# Fitting an antibody Fv to an actinomycete zinc finger protein

How do you grip a surface where charge and grease sit side by side? This site on a zinc finger protein from Actinomycetes combined a loop rich in basic residues, hydrophobic side chains on strands, and a helix bearing both charges. Burying polar groups there without supplying partners would be costly.

Target sequence: MGSQRSLLKSLTAGVAGKKHYCKGNKRHVLLKGDRILVIKIERDSFHYCLDCGLKFIATARKDLAALETDLLATP

Starting Fv: VH: EVQLVESGGGLVQPGGSLRLSCATSGFTFSKYDMSWVRQPPGKALEWLGFIRPKRYGGTTEYSASVKGRFSISRDNSQSILYLQMNTLRAEDSATYYCARDNLGGYDNDYWGQGTSVTVSS VL: DIVMTQSPSSLAVSAGEKVTMSCKSSQSLEEYGLGFLNIAWYQQKPGQSPKLLIYWADDRASGVPDRFTGSGSGTDFTLTINGVQAEDLAVYYCKQDSLLSTFGGGTKLELK

Modelled complex:
């Protein structure tokens, strides 16, 4: 498989190892075994519950579409 | 069709207790966080607290104005949300609404019609 | 506790005018630029229960007309009505949804 750089270097899908809280909203409880989105920034790791993770991904898709439009419109 | 119907409001003396019910239908009640909100006559909305689904421990959080006096509970088998109000004060007089918390967002996408509580001697 | 401050407390406009109302939070509703803007706007018509208009600062709820627009970030949030109609007479509330939710004091919209 050919090597290609990705804009998504610091994002992974994961599973919660213990009870803790979603970074997207403190109301969201993460239980052991829950699917999570993991975002790494420098030495910090941020965990999002499935619902927040999917919202983050949906927002990112919209932002990438807007960025692509802007790139194509610039001379 | 999502429906929420509050009941149990009425006249109560200061220091008294009252339990409100919120009967729900049209959605899988056990999957949703649920909230209570009140509105004194002619005044702003005031959020009171919420209760999590059993999957998340059924835990509750309360505003400072009611913490220690009010208790939120749920009956998932009957799809009923409850608000137990103790040590009532005149400032607790309001219309009380139950509301469903949107999955993942916590904005209140469905509201009941409200039930009136009057605390007076 | 996060305090939500709405302004103005009331305003009166003619049908067809553009209306802007403000909601300010006592602390940022963002974190590291990665958080969600957990703020919503509600409409309450006289004698009715509140109705969700806007969530996540700028997303319209289902069935809400395009004339309602939410915007803002950080601590400053705005609800705009482009071309006010008679059925828009209501009190408008913002609400932040951290661990403990809080409502603003409301903005009453009247038509002349």
């Amino acid at each position: 498989m050919g090597s290609q750089r990705s804009l998504l270097k610091s994002l992974t899908a994961g599973v919660a190892g213990k009870k803790h809280y979603c970074k997207g909203n403190k109301r969201h409880v993460l239980l052991k075994g829950d699917r999570i989105l993991v975002i790494k920034i420098e030495r910090d790791s941020f965990h999002y519950c499935l619902d927040c993770g999917l919202k983050f991904i949906a927002t990112a898709r919209k932002d990438l579409a807007a960025l692509e439009t802007d790139l194509l419109a610039t001379p | 069709e999502v429906q929420l119907v509050e009941s149990g409001g009425g006249l109560v003396q200061p220091g008294g207790s009252l339990r409100l019910s919120c009967a729900t239908s049209g959605f899988t009640f056990s999957k949703y966080d649920m909230s209570w909100v009140r509105q004194p006559p002619g005044k702003a909305l005031e959020w009171l607290g919420f209760i999590r689904p059993k999957r998340y421990g059924g835990t509750t959080e309360y505003s400072a104005s009611v913490k220690g006096r009010f208790s939120i509970s749920r009956d998932n088998s009957q799809s009923i949300l409850y608000l137990q109000m103790n040590t009532l004060r005149a400032e607790d007089s309001a219309t009380y609404y139950c509301a469903r918390d949107n999955l993942g967002g916590y904005d209140n996408d469905y509201w009941g019609q409200g039930t009136s509580v009057t605390v007076s001697s | 506790d996060i305090v939500m401050t709405q302004s103005p407390s009331s305003l009166a406009v003619s049908a067809g005018e553009k209306v802007t109302m403000s909601c300010k939070s006592s602390q940022s509703l963002e974190e590291y630029g990665l958080g969600f803007l957990n703020i919503a706007w509600y409409q309450q018509k006289p004698g009715q229960s509140p109705k969700l208009l806007i969530y996540w600062a700028d997303d319209r709820a289902s069935g809400v007309p395009d004339r309602f627009t939410g915007s803002g970030s950080g601590t400053d949030f705005t609800l705009t009505i482009n071309g006010v109609q008679a059925e828009d007479l209501a009190v408008y509330y913002c609400k932040q949804d951290s661990l403990l939710s809080t409502f603003g004091g409301g903005t009453k919209l009247e038509l002349k």

All structures and outcomes here were computed, and none was tested experimentally. Numbering runs sequentially along each chain. Binder residues are marked VH or VL, and unmarked residues belong to the target. Each variant was built on, and compared with, the best design so far, called the template.

## 1. VL Phe36Ile

When VL Phe36Ile went into CDR-L1, predicted affinity rose. The starting Fv had no reliable docking arrangement, whereas the new isoleucine rested against Cys52 in the target's helix. A compact aliphatic group may have fitted better than a ring, though there were no earlier contacts to compare. This became the template.

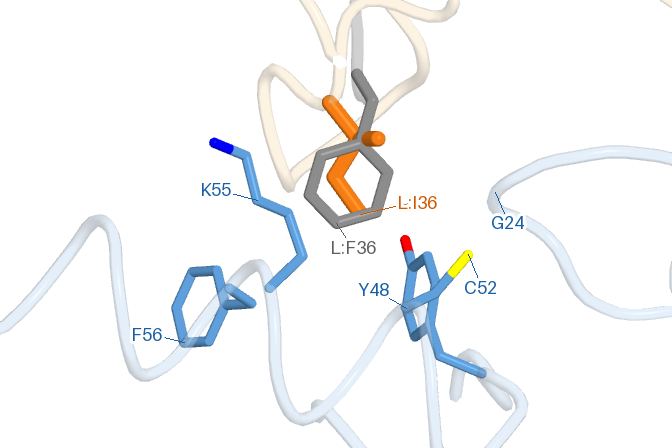
VL Phe36Ile near Gly24, Tyr48, Cys52, Lys55 and Phe56, with the old side chain gray, the new one orange and target residues blue. Throughout, dashed lines are the polar contacts of just the one model drawn; the text counts only contacts that most of the models share.

## 2. VL Ser98Lys

The consequence of VL Ser98Lys was sharply weakened binding in the model. This CDR-L3 serine had hydrogen-bonded to Arg27 through its backbone. With lysine, the complex could no longer be placed with confidence, plausibly because a long cation suited the already basic loop poorly. Serine stayed.

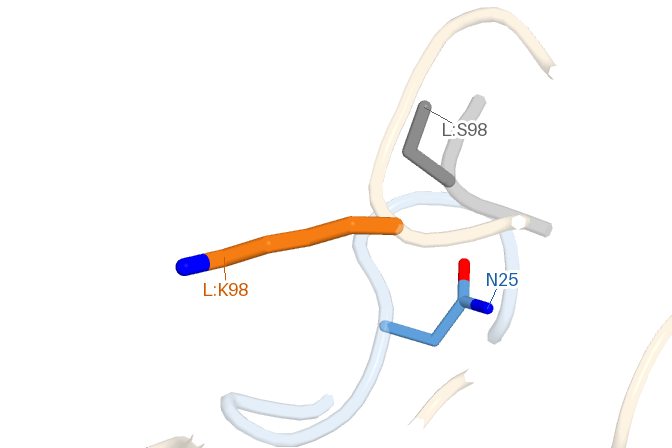
VL Ser98Lys, shown with target Asn25.

## 3. VL Tyr32Asn

With VL Tyr32Asn, binding rose, per the model. The CDR-L1 tyrosine had lain against Ile41 and Phe46. Asparagine instead contacted Gly24 and made a backbone hydrogen bond to Tyr48. Meanwhile, VH Arg52 gained a bond to the Lys26 backbone, and VH Tyr106 lost one to the Arg27 backbone. The smaller residue apparently let the loops settle more favorably, and it was kept.

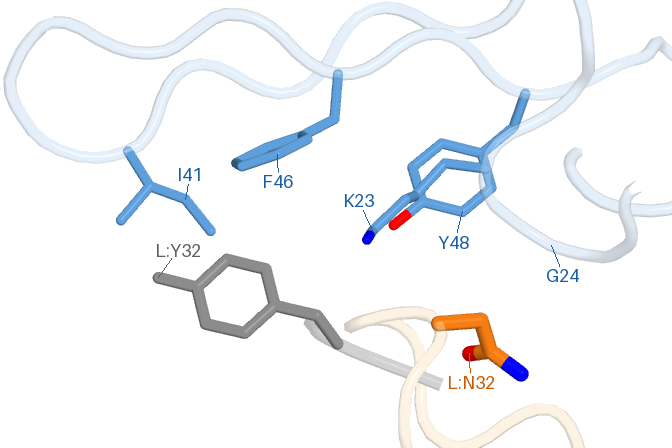
VL Tyr32Asn among Lys23, Gly24, Ile41, Phe46 and Tyr48.

## 4. VH Gly104Arg

Next came VH Gly104Arg, which left predicted binding about the same. The CDR-H3 glycine's backbone bond to His28 gave way to arginine packing against Asp51, without a salt bridge. VL Asn38 picked up Asn25, but VL Leu99 lost contacts with Lys26 and Arg27. Gains and losses seemingly cancelled, and the template stood.

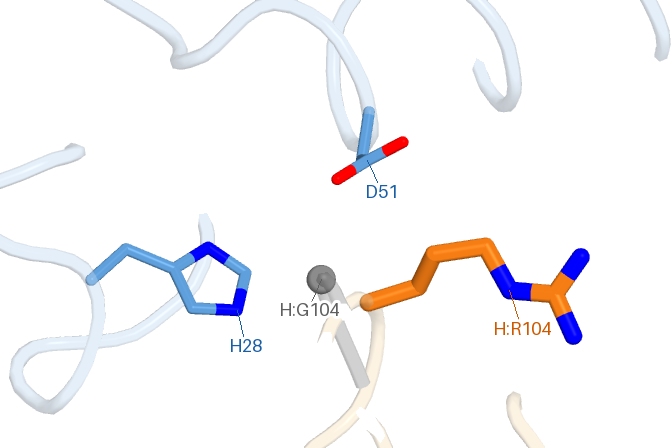
VH Gly104Arg with His28 and Asp51.

## 5. VL Ile39Val and VL Ser101Glu

The binder was modified through VL Ile39Val and VL Ser101Glu, and its computed affinity held steady. Neither residue at VL 39 touched the target consistently. In CDR-L3, glutamate turned serine's hydrogen bond to Arg27 into a salt bridge, and VH Asp33 formed another. However, VL Ser98 lost its backbone bond to Arg27 and VL Leu99 left Lys26, perhaps offsetting the charge pairing. Neither change was kept.

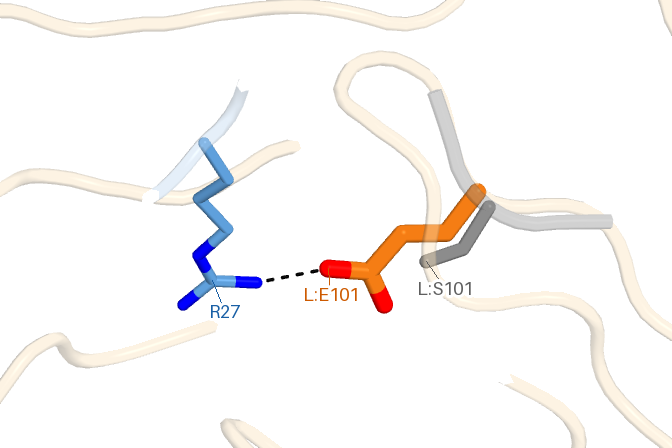
VL Ser101Glu beside Arg27.

## 6. VL Asp59Val

Here VL Asp59Val lowered predicted binding greatly. The CDR-L2 aspartate had formed a salt bridge with Lys55 on the helix. Valine made no lasting contact, and VL Trp56 also came off Asp51. That suggested the ion pair helped hold this whole loop against the helix, so aspartate remained.

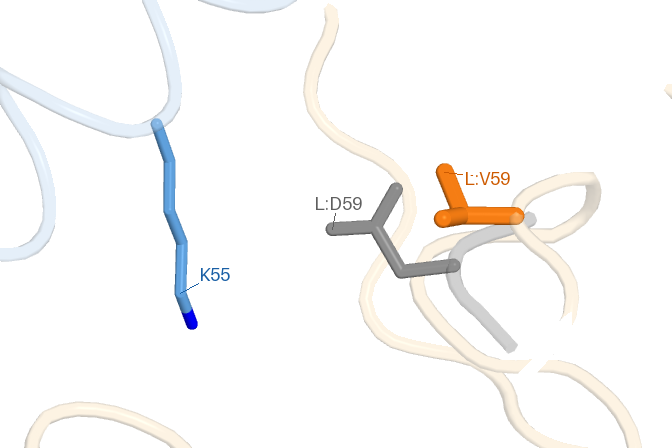
VL Asp59Val beside Lys55.

## 7. VH Tyr106Ser and VL Asp97Ser

When VH Tyr106Ser and VL Asp97Ser went in together, modelled affinity rose. In CDR-H3, serine gave up tyrosine's packing with Asn25 and His28 but retained the Arg27 contact and the hydrogen bond to His28. In CDR-L3, the backbone bond from VL 97 to Asn25 survived.

CDR-L1 also rearranged: VL Ile36 gained Gly24 and Tyr48, VL Leu34 traded Ile39 and Tyr48 for Ile41, and VL Asn32 lost its bond to Tyr48. Smaller side chains may have eased the fit around the basic loop, but neither change could be credited alone. Both entered the template.

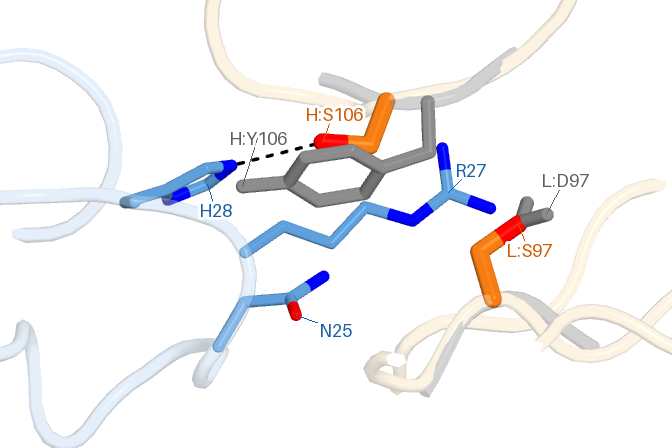
VH Tyr106Ser and VL Asp97Ser around Asn25, Arg27 and His28.

## 8. VH Phe50Ser and VL Leu99Ile

The result of VH Phe50Ser with VL Leu99Ile was much weaker predicted binding. Both original residues, in CDR-H2 and CDR-L3, had packed against Arg27. Serine lost steady contact, and isoleucine only grazed it. VH Asp101 lost its salt bridge to Arg27, and a new one from VH Glu61 did not compensate. VH Arg52 also let go of Lys26 and Val29. Arg27 seemed to need nonpolar walls as well as a countercharge, although the two changes were not separated. Both were dropped.

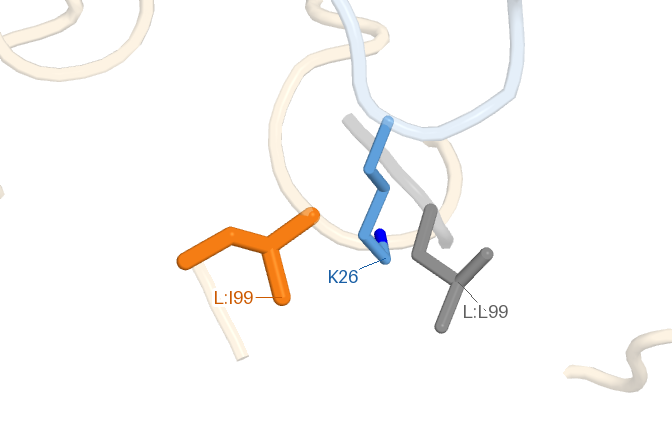
VL Leu99Ile near Lys26, with the old binder laid onto the new pose.

## 9. VH Arg52Asn and VL Leu34Ile

With VH Arg52Asn and VL Leu34Ile, binding dropped, per the model. The CDR-H2 arginine had bonded to the backbones of Lys26 and Arg27 while packing against Arg27 and Val29. Asparagine retained only the Arg27 backbone bond. VL Ile34 kept leucine's contacts with Ile41 and Phe56 and added Ile39.

The Fv shifted, with VH Arg55 swapping Asp34 for Asp51 as its salt-bridge partner. Losing arginine's reach was a plausible cause, though the pairing left that uncertain. The template was unchanged.

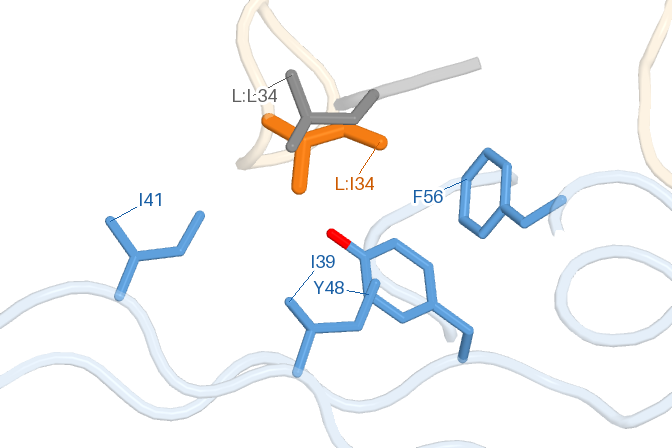
VL Leu34Ile among Ile39, Ile41, Tyr48 and Phe56.

## 10. VL Gly35Arg

Then there was VL Gly35Arg, which hurt predicted binding. The CDR-L1 glycine had made no consistent contact. Arginine bonded to the Lys23 backbone but pressed its positive charge close to Lys23 and Lys26. VL Glu31 gained a salt bridge to Lys23, while VH Arg52 lost its Lys26 bond. Repulsion and lost contacts probably outweighed the gains, and glycine stayed.

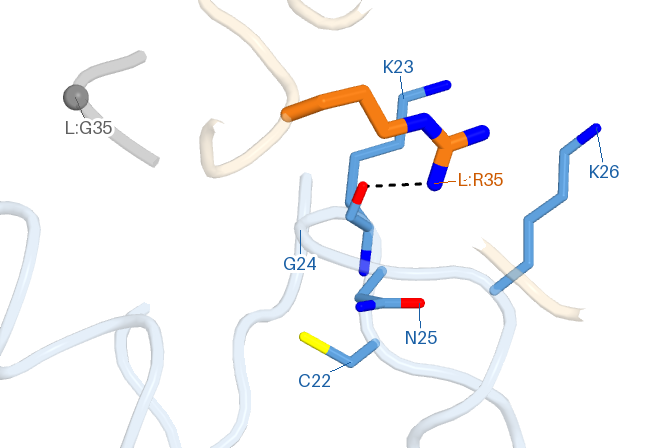
VL Gly35Arg beside the stretch from Cys22 to Lys26, with the old binder laid onto the new pose.

## 11. VH Gly104Asp

The Fv was altered through VH Gly104Asp, and its expected affinity held. Aspartate preserved the backbone bond to His28 and added contact with Asp51, while VL Leu34 slipped off Ile41. Since opposite charges had now given similar results, charge at VH 104 appeared to matter little. The change was not adopted.

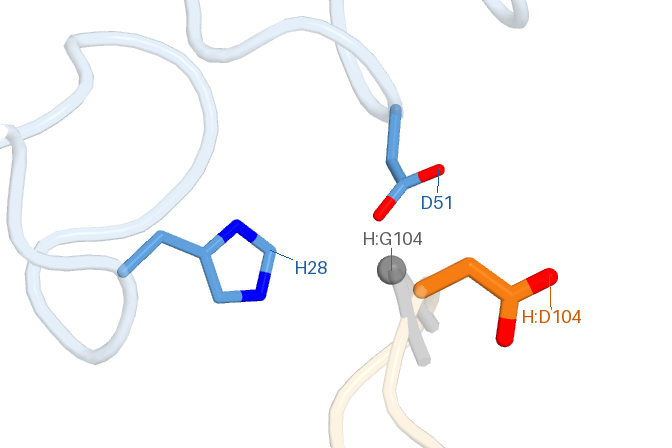
VH Gly104Asp with His28 and Asp51.

## 12. VH Ser106Gln

Here VH Ser106Gln kept modelled binding level. Glutamine maintained the hydrogen bond to His28 and added one to Asn25, but gave up serine's packing against Arg27. Tyrosine, serine and glutamine had all bonded to His28, suggesting that this role tolerated different polar side chains. Serine remained.

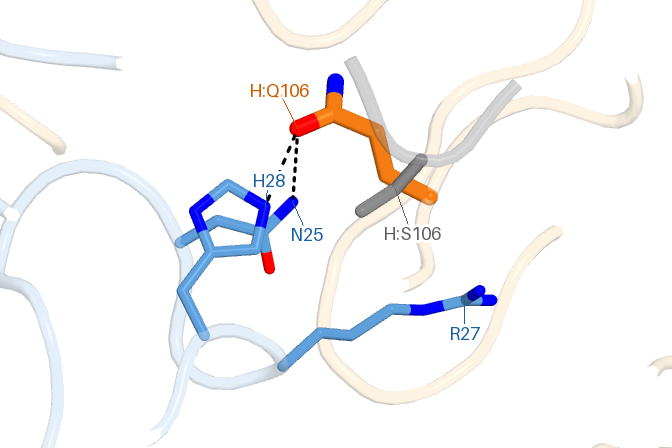
VH Ser106Gln with Asn25, Arg27 and His28.

## 13. VH Gly104Phe and VL Asn38Glu

When VH Gly104Phe and VL Asn38Glu were introduced, predicted affinity fell steeply. The glycine had bonded to His28, while the CDR-L1 asparagine had bonded to the Gly24 backbone and leaned on Asn25. The variant gave no dependable placement. Glutamate cannot donate a side-chain hydrogen bond as asparagine can, and a rigid ring may have crowded VH 104, so either could have been responsible. Both were discarded.

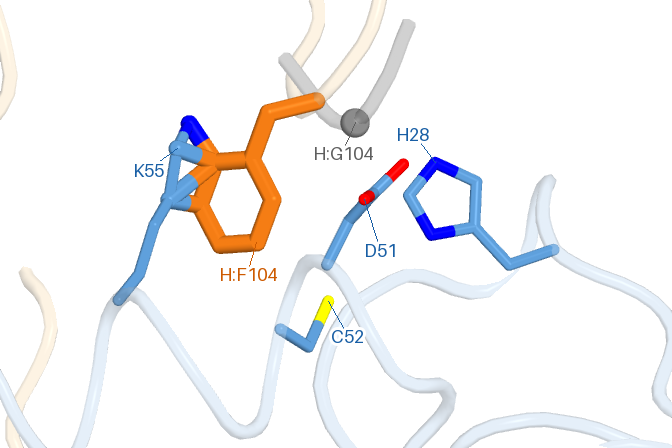
VH Gly104Phe near His28, Asp51, Cys52 and Lys55.

## 14. VH Tyr56Asp and VH Leu103Pro

The outcome of VH Tyr56Asp with VH Leu103Pro was preserved binding in the prediction. In CDR-H2, tyrosine had covered Val29 and Leu31, whereas aspartate reached only Val29. In CDR-H3, proline merely brushed Asp51, as leucine had. New contacts elsewhere, including a bond from VH Ser106 to Asn25, may have balanced the loss. The template stood.

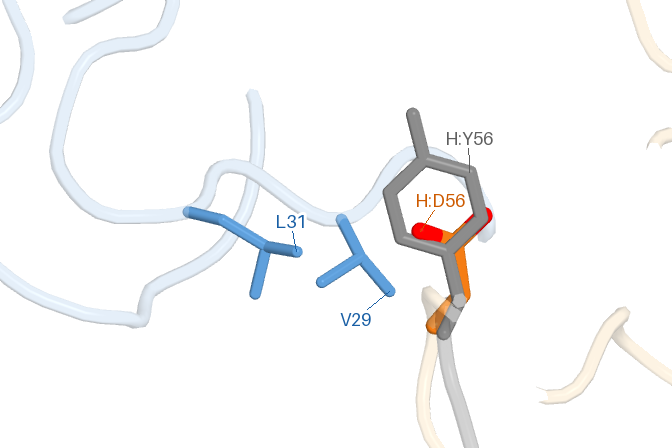
VH Tyr56Asp beside Val29 and Leu31.

## 15. VH Arg52Glu

With VH Arg52Glu, binding dropped heavily, per the model. Arginine's bonds to the Lys26 and Arg27 backbones, and its packing with Arg27 and Val29, gave way to a complex with no trustworthy arrangement. An acid might seem suited to a basic loop, but the partners here were presumably backbone carbonyls, which need donors. That also fitted asparagine's partial retention of bonding earlier. Arginine stayed.

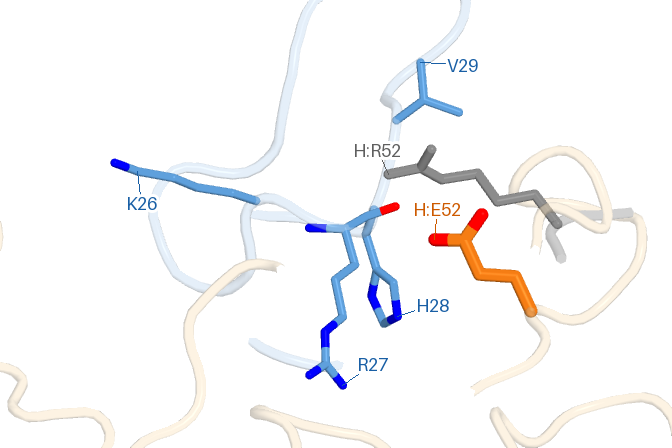
VH Arg52Glu with Lys26, Arg27, His28 and Val29.

## 16. VH Tyr56His and VL Gly33Glu

Consider VH Tyr56His with VL Gly33Glu, a pair that helped predicted binding. Histidine retained tyrosine's packing with Val29 and Leu31. In CDR-L1, glycine had only skimmed Lys23 and Tyr48. Glutamate formed a salt bridge with Lys23, bonded to Tyr48 through both backbone and side chain, and packed against Ile39, Ile41 and Phe46.

VL Asn32 and VL Leu34 also closed onto Tyr48, although VH Arg55 lost Leu31 and Asp34. The contacts pointed toward glutamate, but it was never tested alone. Both changes were kept.

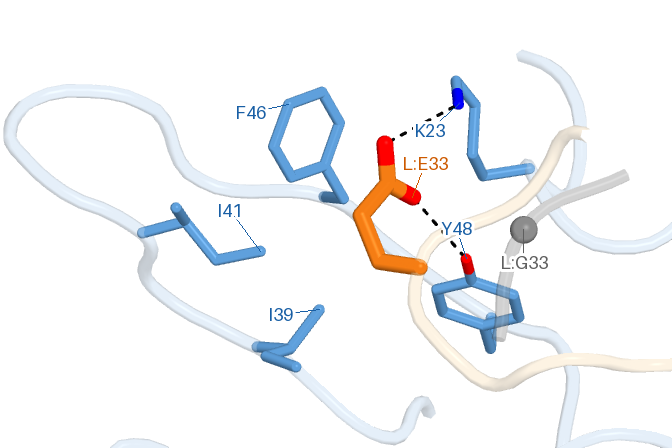
VL Gly33Glu among Lys23, Ile39, Ile41, Phe46 and Tyr48.

## What this target wanted

Variant 16 was the best overall, with a confidently modelled interface and far better predicted binding than the start. It carried VH Tyr56His and Tyr106Ser, plus VL Tyr32Asn, Gly33Glu, Phe36Ile and Asp97Ser.

Final Fv: VH: EVQLVESGGGLVQPGGSLRLSCATSGFTFSKYDMSWVRQPPGKALEWLGFIRPKRHGGTTEYSASVKGRFSISRDNSQSILYLQMNTLRAEDSATYYCARDNLGGSDNDYWGQGTSVTVSS VL: DIVMTQSPSSLAVSAGEKVTMSCKSSQSLEENELGILNIAWYQQKPGQSPKLLIYWADDRASGVPDRFTGSGSGTDFTLTINGVQAEDLAVYYCKQSSLLSTFGGGTKLELK

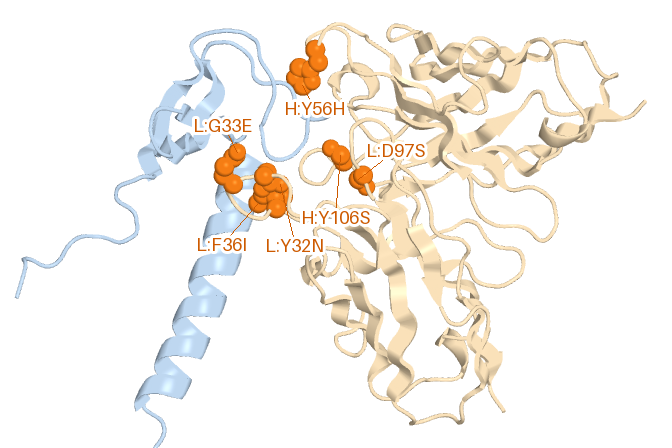
The final complex, with the target pale blue, the binder pale orange and side chains that differ from the start as orange spheres.

Along the basic loop, the predictions favored enclosing Arg27 with nonpolar VH Phe50 and VL Leu99 and pairing it with VH Asp101. They favored side-chain donors for the target's backbone, a long one at VH Arg52 and an amide at VL Asn38. VL Ser97 and VH Gly104 supplied backbone bonds to Asn25 and His28, while VH 106 suited a polar group facing His28.

Over the strands and helix, they favored small, polar VL Asn32, an acid at VL 33 bridging Lys23 and Tyr48, and aliphatic VL Leu34 and Ile36 against Phe56 and its neighbors. VL Trp56 covered the helix, with VL Asp58 and Asp59 pairing with its lysines.

The predictions argued against positive charge at VL 35 or VL 98, an acid at VH 52, removing the VL 59 carboxylate, and stripping away the packing around Arg27.